# Reading a minibinder's interface with a DUF4123 protein

The target, a DUF4123 domain-containing protein from Pasteurellaceae: MNNKCIKYGLFDAAIMPQVWFNLDSWELKYEPLYRGDHQQIAEAIPYLIELDSTCDMQAVLDLLTLDNYQSGLLIESSDSLSDIISRLAYFYHVRNEQGEPFLRRFFDLKFFNNFLYNLTSQNLQFLFGKDLVFYYLDKDKAFYHKISLPAKELRFERVDLNHFIKR

The starting minibinder, 83 residues long: SKRERIAKILNDALVEIEKMNLSDRTKAVYKRIARRLLILAAEAPAANVKETVVKQAEQYVRIVVDPQVRRLAEELLKKIEGV

Structure prediction before any mutation:
């Protein structure tokens, strides 16, 4: 009884204003990555958005990938929104050496590959779970990176956006 | 100055939106747009402050899908263009 893979996006409203401007107008399911009271910072935190609940995913993604605004992480998984957000939050809410709460922007595309390479095997398997796949736009915008964990080893592939949209 | 005139337009917009019979979310999105433009107007070089703010306002109009917010942002853009 395999579940259909669901399309998600993790987008930081702090650097992508179209996210916060349109969250409620899109009528999409979403969760903030920040755990706890976020009312004062709601305009400046990352959101995990369930993209499959729109009939025009291409239009939403076109808006989110405009040249003047950075794209985020695209995610494909059979797991639910609540399952994925709780796993991502584990890597977001961390503590520094003094034990103080700290927000780790692991999803920043400048650092994302290093983040993945520095995870223990246990944490890597936790992040990917059963079948999670990440996609993100290359800095030169010529292709998307596709990142999966087949046989518990990171696999990087080059794909176009249609590989994510079609399934 | 153009900076002062643009700032006055944006500050007046922030006052006026509170009086309008709109949802809290619609007001919050519009206020965010106006505040970001205010910051930009304060930071832009004096020689091109109007052009800089107009370009950003045009982008915000393009990326907002809510028609009420878009109409308000278009009105704001027209006022700034008149400076």
């Amino acid at each position: 009884m395999n579940n259909k893979c669901i399309k998600y996006g993790l987008f930081d409203a702090a650097i992508m204003p179209q996210v916060w401007f349109n969250l409620d107008s899109w009528e999409l399911k979403y969760e903030p990555l920040y755990r706890g009271d976020h009312q004062q910072i709601a305009e400046a935190i990352p959101y995990l958005i369930e993209l499959d609940s729109t009939c025009d995913m291409q239009a939403v993604l076109d808006l989110l990938t405009l040249d003047n605004y950075q794209s985020g992480l695209l995610i494909e998984s059979s797991d639910s929104l609540s399952d994925i957000i709780s796993r991502l939050a584990y890597f977001y809410h961390v503590r520094n050496e003094q034990g103080e709460p700290f927000l780790r922007r692991f999803f920043d595309l400048k650092f994302f590959n290093n983040f993945l390479y520095n995870l223990t095997s246990q944490n890597l398997q936790f992040l990917f779970g059963k079948d999670l796949v990440f996609y993100y736009l290359d800095k030169d915008k010529a292709f998307y990176h596709k990142i999966s964990l087949p046989a518990k080893e990171l696999r990087f592939e080059r794909v176009d956006l249609n590989h994510f949209i079609k399934r | 100055s153009k900076r002062e005139r643009i700032a006055k337009i944006l500050n007046d917009a922030l006052v006026e939106i509170e009086k309008m019979n709109l949802s809290d979310r619609t007001k919050a999105v519009y206020k965010r747009i106006a505040r970001r433009l205010l910051i930009l107007a304060a930071e832009a070089p004096a020689a091109n402050v109007k052009e800089t703010v107009v370009k950003q306002a045009e982008q915000y109009v393009r990326i907002v899908v809510d028609p009420q917010v878009r109409r308000l942002a278009e009105e704001l853009l027209k006022k700034i263009e008149g400076v």

The site is a mostly helical patch where the target's P17, W20 and F21 lie beside polar N22 and acidic D24. The binder faces it with helices 2 and 3 and the following loop. All structures and changes in binding here are computed, not measured. Each design is made from, and compared with, the best so far, called the incumbent.

## I63→F and V65→T

Do I63→F and V65→T make the binder stick better?

Prediction: No, modelled binding gets worse.

The binder's I63, in helix 3, nestles against the target's Q18, F21, L63 and Y69, while loop residue V65 touches target N22. The mutant cannot be placed reliably. A rigid ring may fit poorly at 63, or threonine may be too polar at 65. The starting design remains the incumbent.

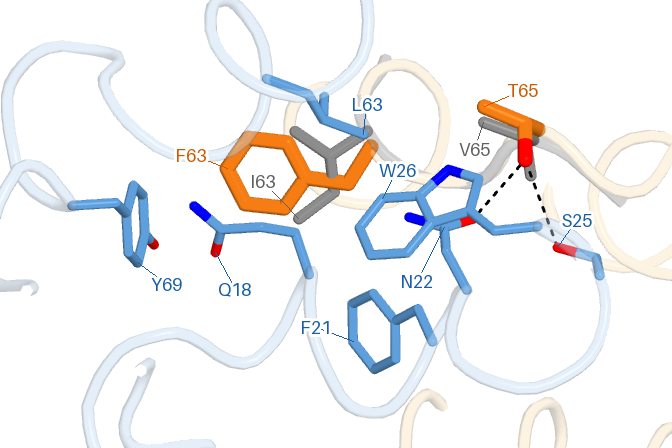
I63→F and V65→T near target Q18, F21, N22 and Y69, with old side chains gray, new ones orange and target residues blue. These views use one predicted model apiece and draw its polar contacts as dashes; the text counts only contacts that most of the models share.

## R25→E

Does R25→E help or harm binding?

Prediction: It harms predicted binding.

R25, in binder helix 2, forms a salt bridge with target D24, rests on W20 and hydrogen-bonds to its backbone. No dependable complex emerges with glutamate, whose negative charge probably repels D24. The mutation is dropped.

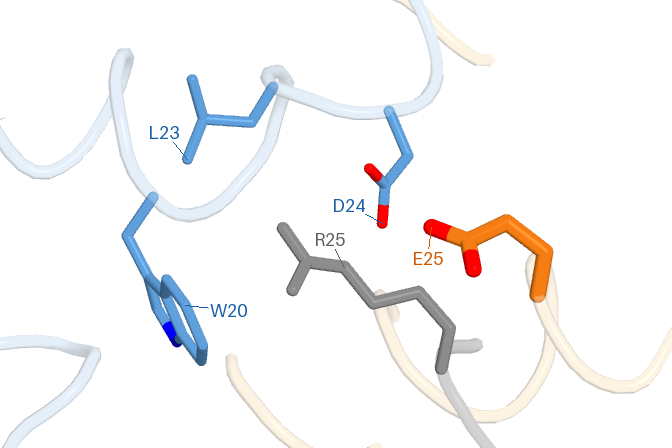
R25→E beside target W20, L23 and D24.

## R25→H and V64→Y

How do R25→H and V64→Y alter recognition of the target?

Prediction: Computed recognition worsens greatly.

Histidine, shorter than arginine and mostly neutral, is unlikely to preserve the bridge to target D24. In the binder's loop, tyrosine may crowd target F21, which V64 touches. The mutant's position is uncertain, and neither mutation can be blamed alone. Both are discarded.

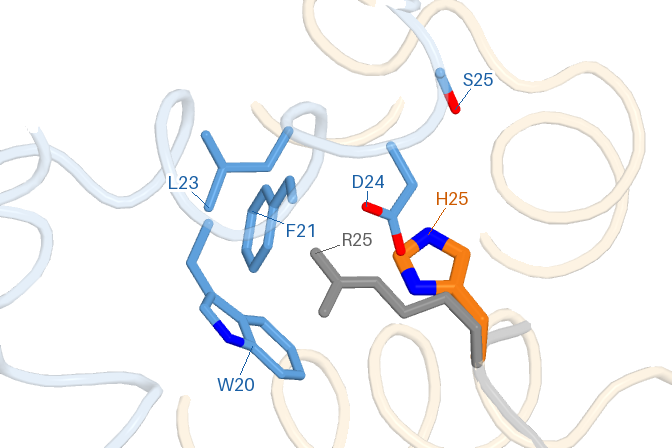
R25→H, laid onto the incumbent's pose, near target W20, F21 and D24.

## A28→V and D66→Y

Should I expect A28→V and D66→Y to leave binding intact, or change it?

Prediction: Expect a large change for the worse.

The binder's A28, in helix 2, has no lasting target contact, and loop residue D66 only grazes target N22 and S25. These contacts do not explain the loss, and the mutant has no trustworthy placement. The incumbent stands.

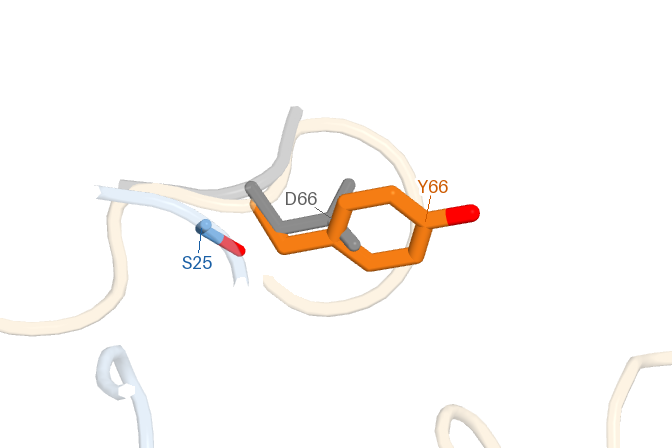
D66→Y beside target S25.

## D66→H

What does D66→H do to binding?

Prediction: It leaves modelled binding about the same.

Histidine brushes target S25, where aspartate brushed both N22 and S25. The binder's loop apparently needs no negative charge at this edge of the site. The mutation is not kept.

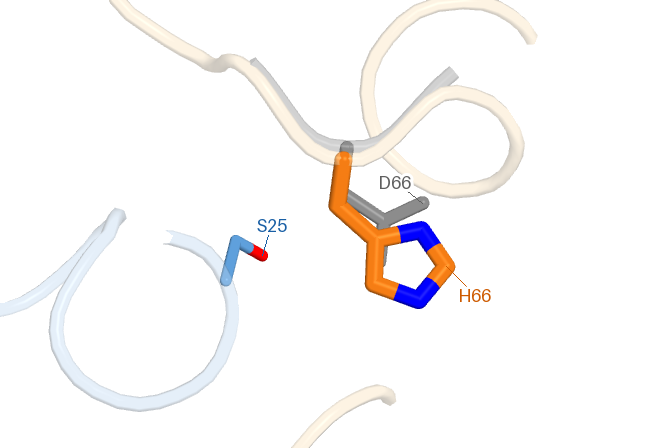
D66→H beside target S25.

## V29→Y and Q59→L

In your view, do V29→Y and Q59→L tighten the binder's grip?

Prediction: No, predicted binding is far worse.

V29, in binder helix 2, sits against target F21, and Q59, in helix 3, hydrogen-bonds to target N68. Tyrosine may be too large, and leucine's side chain cannot make that bond. No convincing complex results, and the pair is dropped.

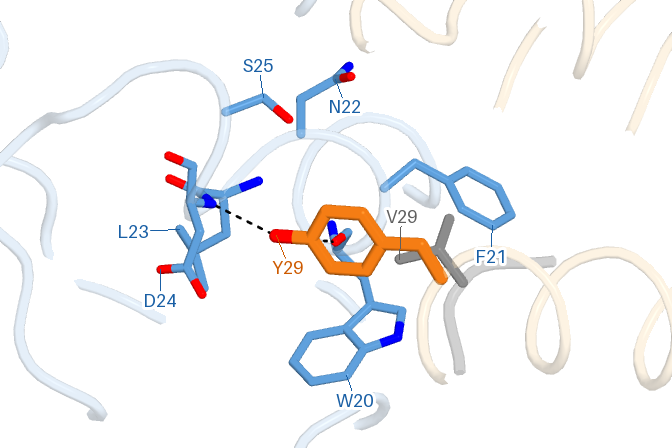
V29→Y near target W20, F21 and D24.

## A28→P and V29→Y

Plainly, do A28→P and V29→Y help or harm?

Prediction: They harm computed binding severely.

Tyrosine again replaces the compact valine facing target F21, and again the binder finds no clear placement. Proline may also distort binder helix 2, since it lacks the backbone hydrogen that helical bonding requires. Neither is carried forward.

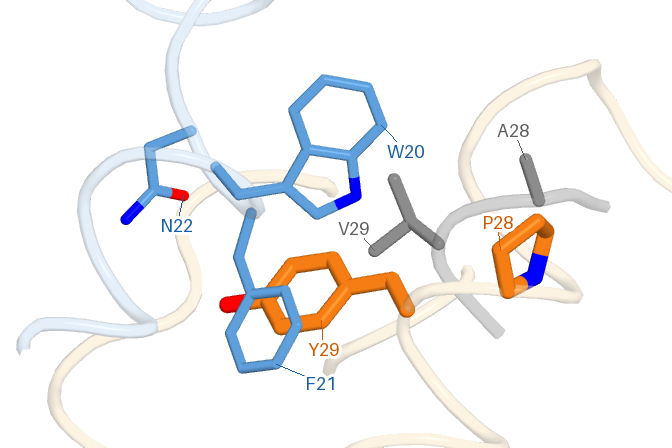
A28→P and V29→Y near target W20, F21 and N22.

## R25→K and I33→R

How do R25→K and I33→R affect recognition?

Prediction: Modelled recognition worsens sharply.

Lysine retains the positive charge that pairs with target D24. Arginine at 33, in binder helix 2, puts a charge where isoleucine lay against target F21. That seems the harsher change, but the mutations come together and the bound arrangement is uncertain. The incumbent holds.

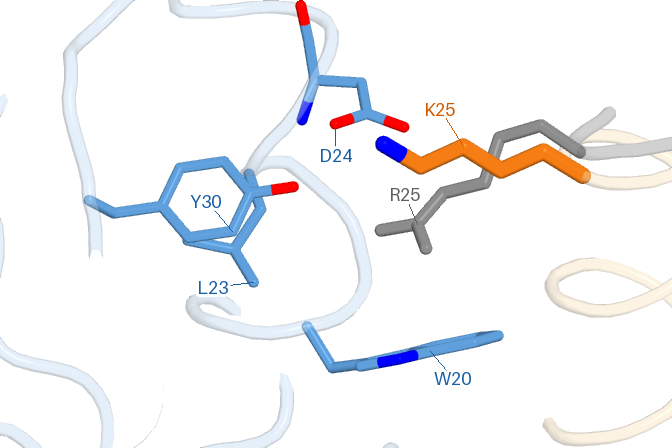
R25→K, laid onto the incumbent's pose, near target W20, L23, D24 and Y30.

## A28→V

Should I expect A28→V alone to change binding?

Prediction: Expect it to stay roughly intact.

Like alanine, valine makes no steady target contact. Nearby, binder R25 trades its salt bridge with target D24 for a hydrogen bond to that residue's backbone. This suggests that the earlier loss with D66→Y came from the tyrosine or the combination. The incumbent keeps A28.

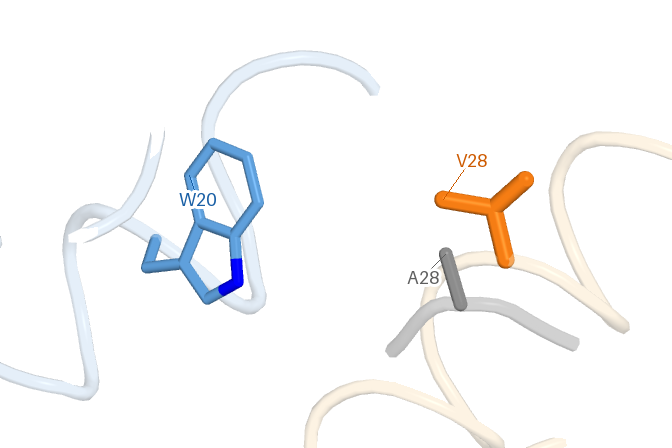
A28→V beside target W20.

## R32→Y and I63→M

What do R32→Y and I63→M do to binding?

Prediction: They greatly enhance predicted binding.

In binder helix 2, Y32 keeps arginine's contacts with target W20, F21 and E43 and adds P17. In helix 3, M63 also reaches target P17, retaining Q18, F21 and the backbone hydrogen bond to N22 while giving up L63 and Y69. Aromatic rings stack well on proline, and flexible methionine adapts to uneven surfaces, so either could contribute. This design becomes the incumbent.

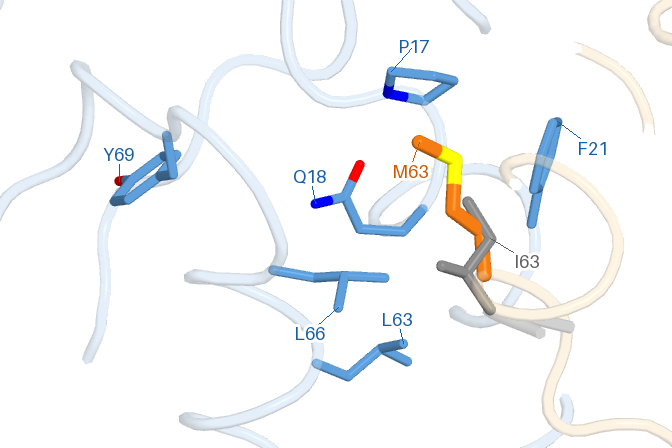
I63→M among target P17, Q18, F21, L63 and Y69.

## R25→S and I33→T

Would you say R25→S and I33→T make the binder stick better?

Prediction: No, computed binding is much worse.

Serine cannot form a salt bridge with target D24, and threonine offers target F21 less nonpolar surface than isoleucine. Both plausibly loosen binder helix 2 from the site, though the complex is too uncertain to confirm it. Both are dropped.

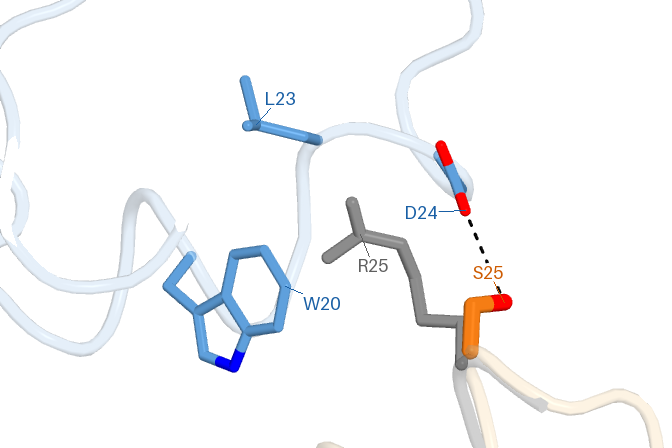
R25→S beside target W20, L23 and D24.

## V29→F and D66→K

Do V29→F and D66→K help or harm?

Prediction: They harm modelled binding badly.

The binder's F29 touches target W20 and F21, as V29 does in the incumbent, and K66 gains a salt bridge to target D24. The contacts alone do not explain the loss. Crowding at 29 would fit both V29→Y designs too, although no design isolates it. The incumbent stays.

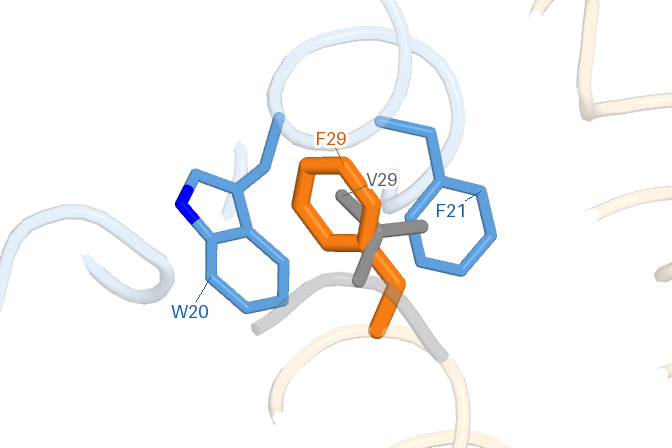
V29→F beside target W20 and F21.

## R25→K and Y60→I

How do R25→K and Y60→I alter recognition?

Prediction: Predicted recognition becomes far worse.

The binder's K25 still meets target W20 and D24 but lacks the hydrogen bond to W20's backbone. In helix 3, I60 touches target F21 as tyrosine did, perhaps less effectively without a flat ring. Binder Q59 gains a hydrogen bond to target D67, while M63 loses target P17. The pair is set aside.

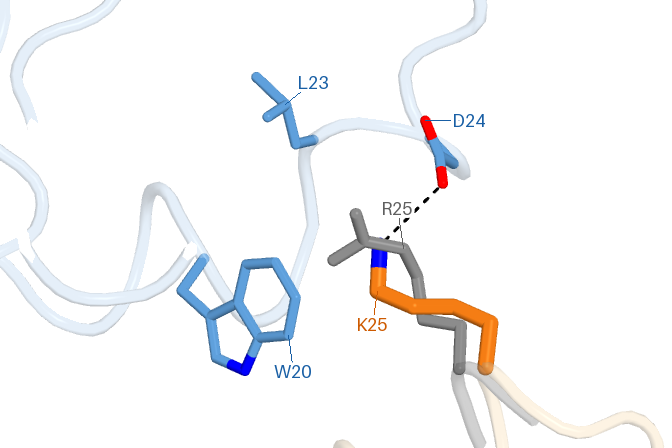
R25→K beside target W20, L23 and D24.

## V64→L

Should I expect V64→L to preserve binding, or shift it?

Prediction: Expect it to be essentially preserved.

Leucine leans on target F21 just as valine does, so the binder's loop seems to have room for a slightly larger aliphatic side chain. V64 remains.

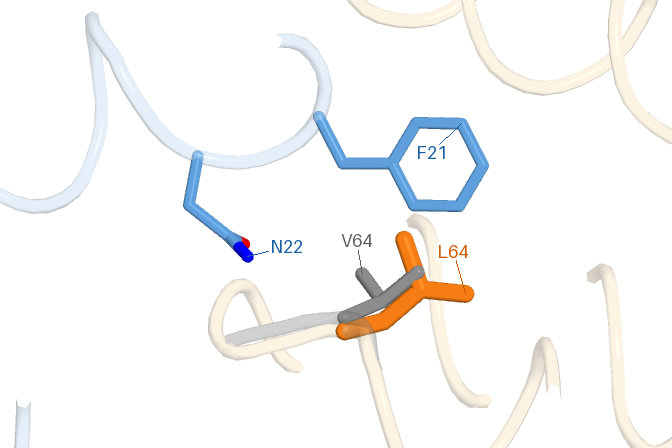
V64→L beside target F21 and N22.

## R25→K

What does R25→K do by itself?

Prediction: It enhances computed binding.

Lysine keeps the salt bridge to target D24, the contact with W20 and the hydrogen bond to its backbone. Packing against D24 disappears, as does binder M63's contact with target P17, so the contacts do not explain the gain. The result does implicate Y60→I in that earlier loss and, less directly, I33→R in its own. K25 joins Y32 and M63 in the new incumbent.

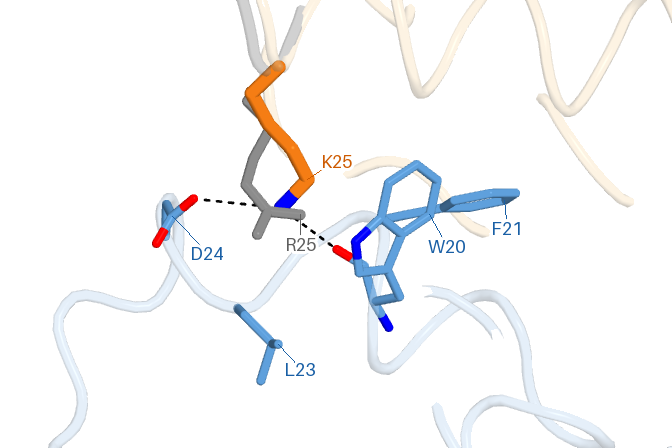
R25→K near target W20, F21, L23 and D24.

## I80→V

Does I80→V strengthen the binder's hold?

Prediction: No, modelled binding stays roughly where it was.

Position 80 lies in binder helix 4, away from the site, and neither side chain holds a target contact. The incumbent keeps isoleucine.

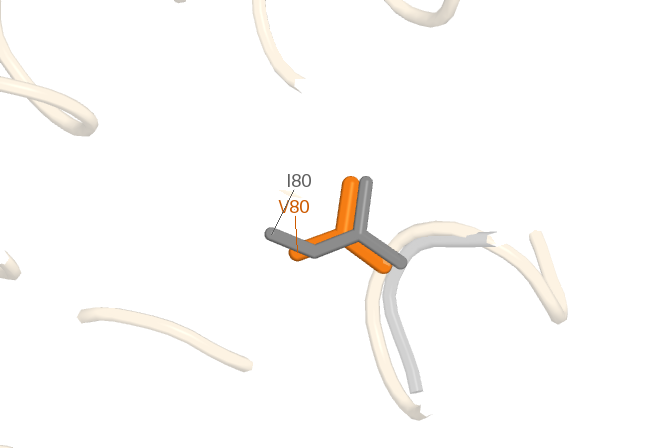
I80→V, with no target residue close enough to draw.

## A28→P and Y60→E

Put plainly, do A28→P and Y60→E help or harm?

Prediction: They do great harm to predicted binding.

In the incumbent, A28 rests against target W20, and Y60 against target F21. Proline may kink helix 2, while glutamate brings a charge to a nonpolar ring. The mutant settles into no reliable position and is discarded.

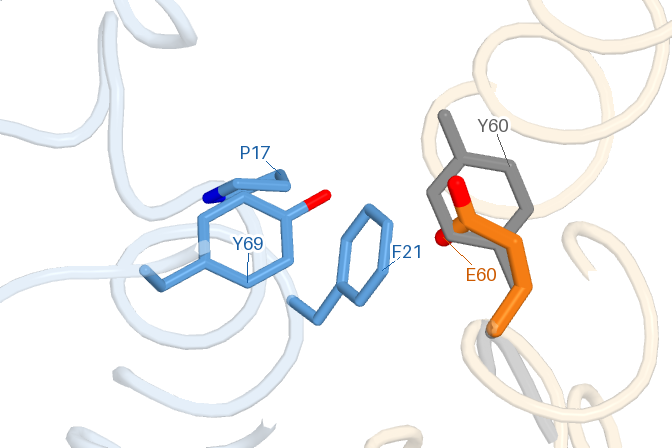
Y60→E, laid onto the incumbent's pose, near target P17, F21 and Y69.

## I33→M and V69→R

How do I33→M and V69→R change recognition?

Prediction: Computed recognition improves.

The binder's M33 preserves the nonpolar contact with target F21. In helix 4, where V69 had no steady contact, R69 forms a salt bridge with target D24 and hydrogen-bonds to F21's backbone. Binder Q56 also gains a hydrogen bond to target Y69, and M63 regains target P17. Arginine's reach and charge offer a plausible explanation, but neither mutation is tested alone. Both enter the incumbent.

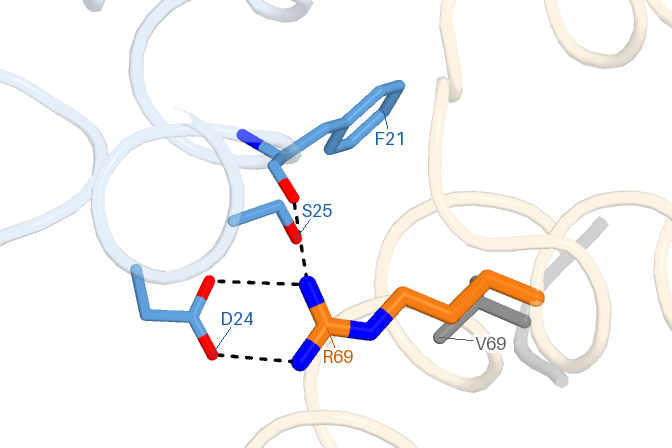
V69→R near target F21, D24 and S25.

## What this target wants

The best design carries R25→K, R32→Y, I33→M, I63→M and V69→R. Its predicted binding is far better than the start's, and its interface is modelled with confidence.

Its sequence: SKRERIAKILNDALVEIEKMNLSDKTKAVYKYMARRLLILAAEAPAANVKETVVKQAEQYVRMVVDPQRRRLAEELLKKIEGV

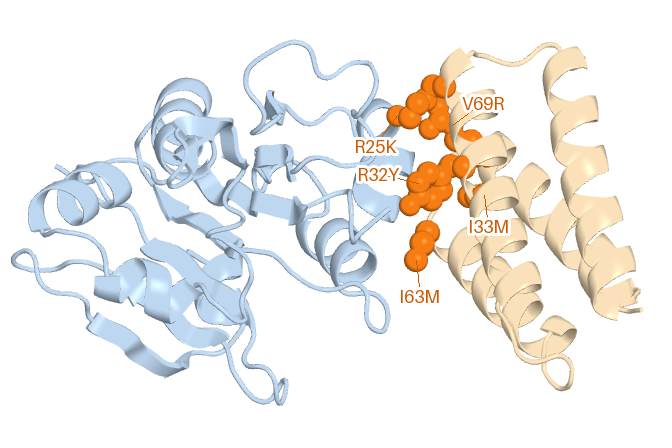
The final complex, with the target pale blue, the binder pale orange and side chains that differ from the start as orange spheres.

The predictions favor a largely nonpolar cover for target P17, W20 and F21. The binder supplies compact V29, aromatic Y32 and Y60, flexible M33 and M63, and valine or leucine at 64. Support for Y32, M33 and M63 comes only from paired mutations.

Around that core, they favor positive charge toward target D24, with lysine preferred to arginine at binder position 25 and, less certainly, arginine at 69. The binder's backbone at 63 and 65 hydrogen-bonds to target N22, its Q56 bonds to target Y69, and its R62 pairs with target D67.

They disfavor glutamate at binder position 25 and isoleucine at 60. Paired mutations also argue against proline at 28, aromatic bulk at 29, charged or polar residues at 33, glutamate at 60, tyrosine at 66, and losing the positive charge at 25.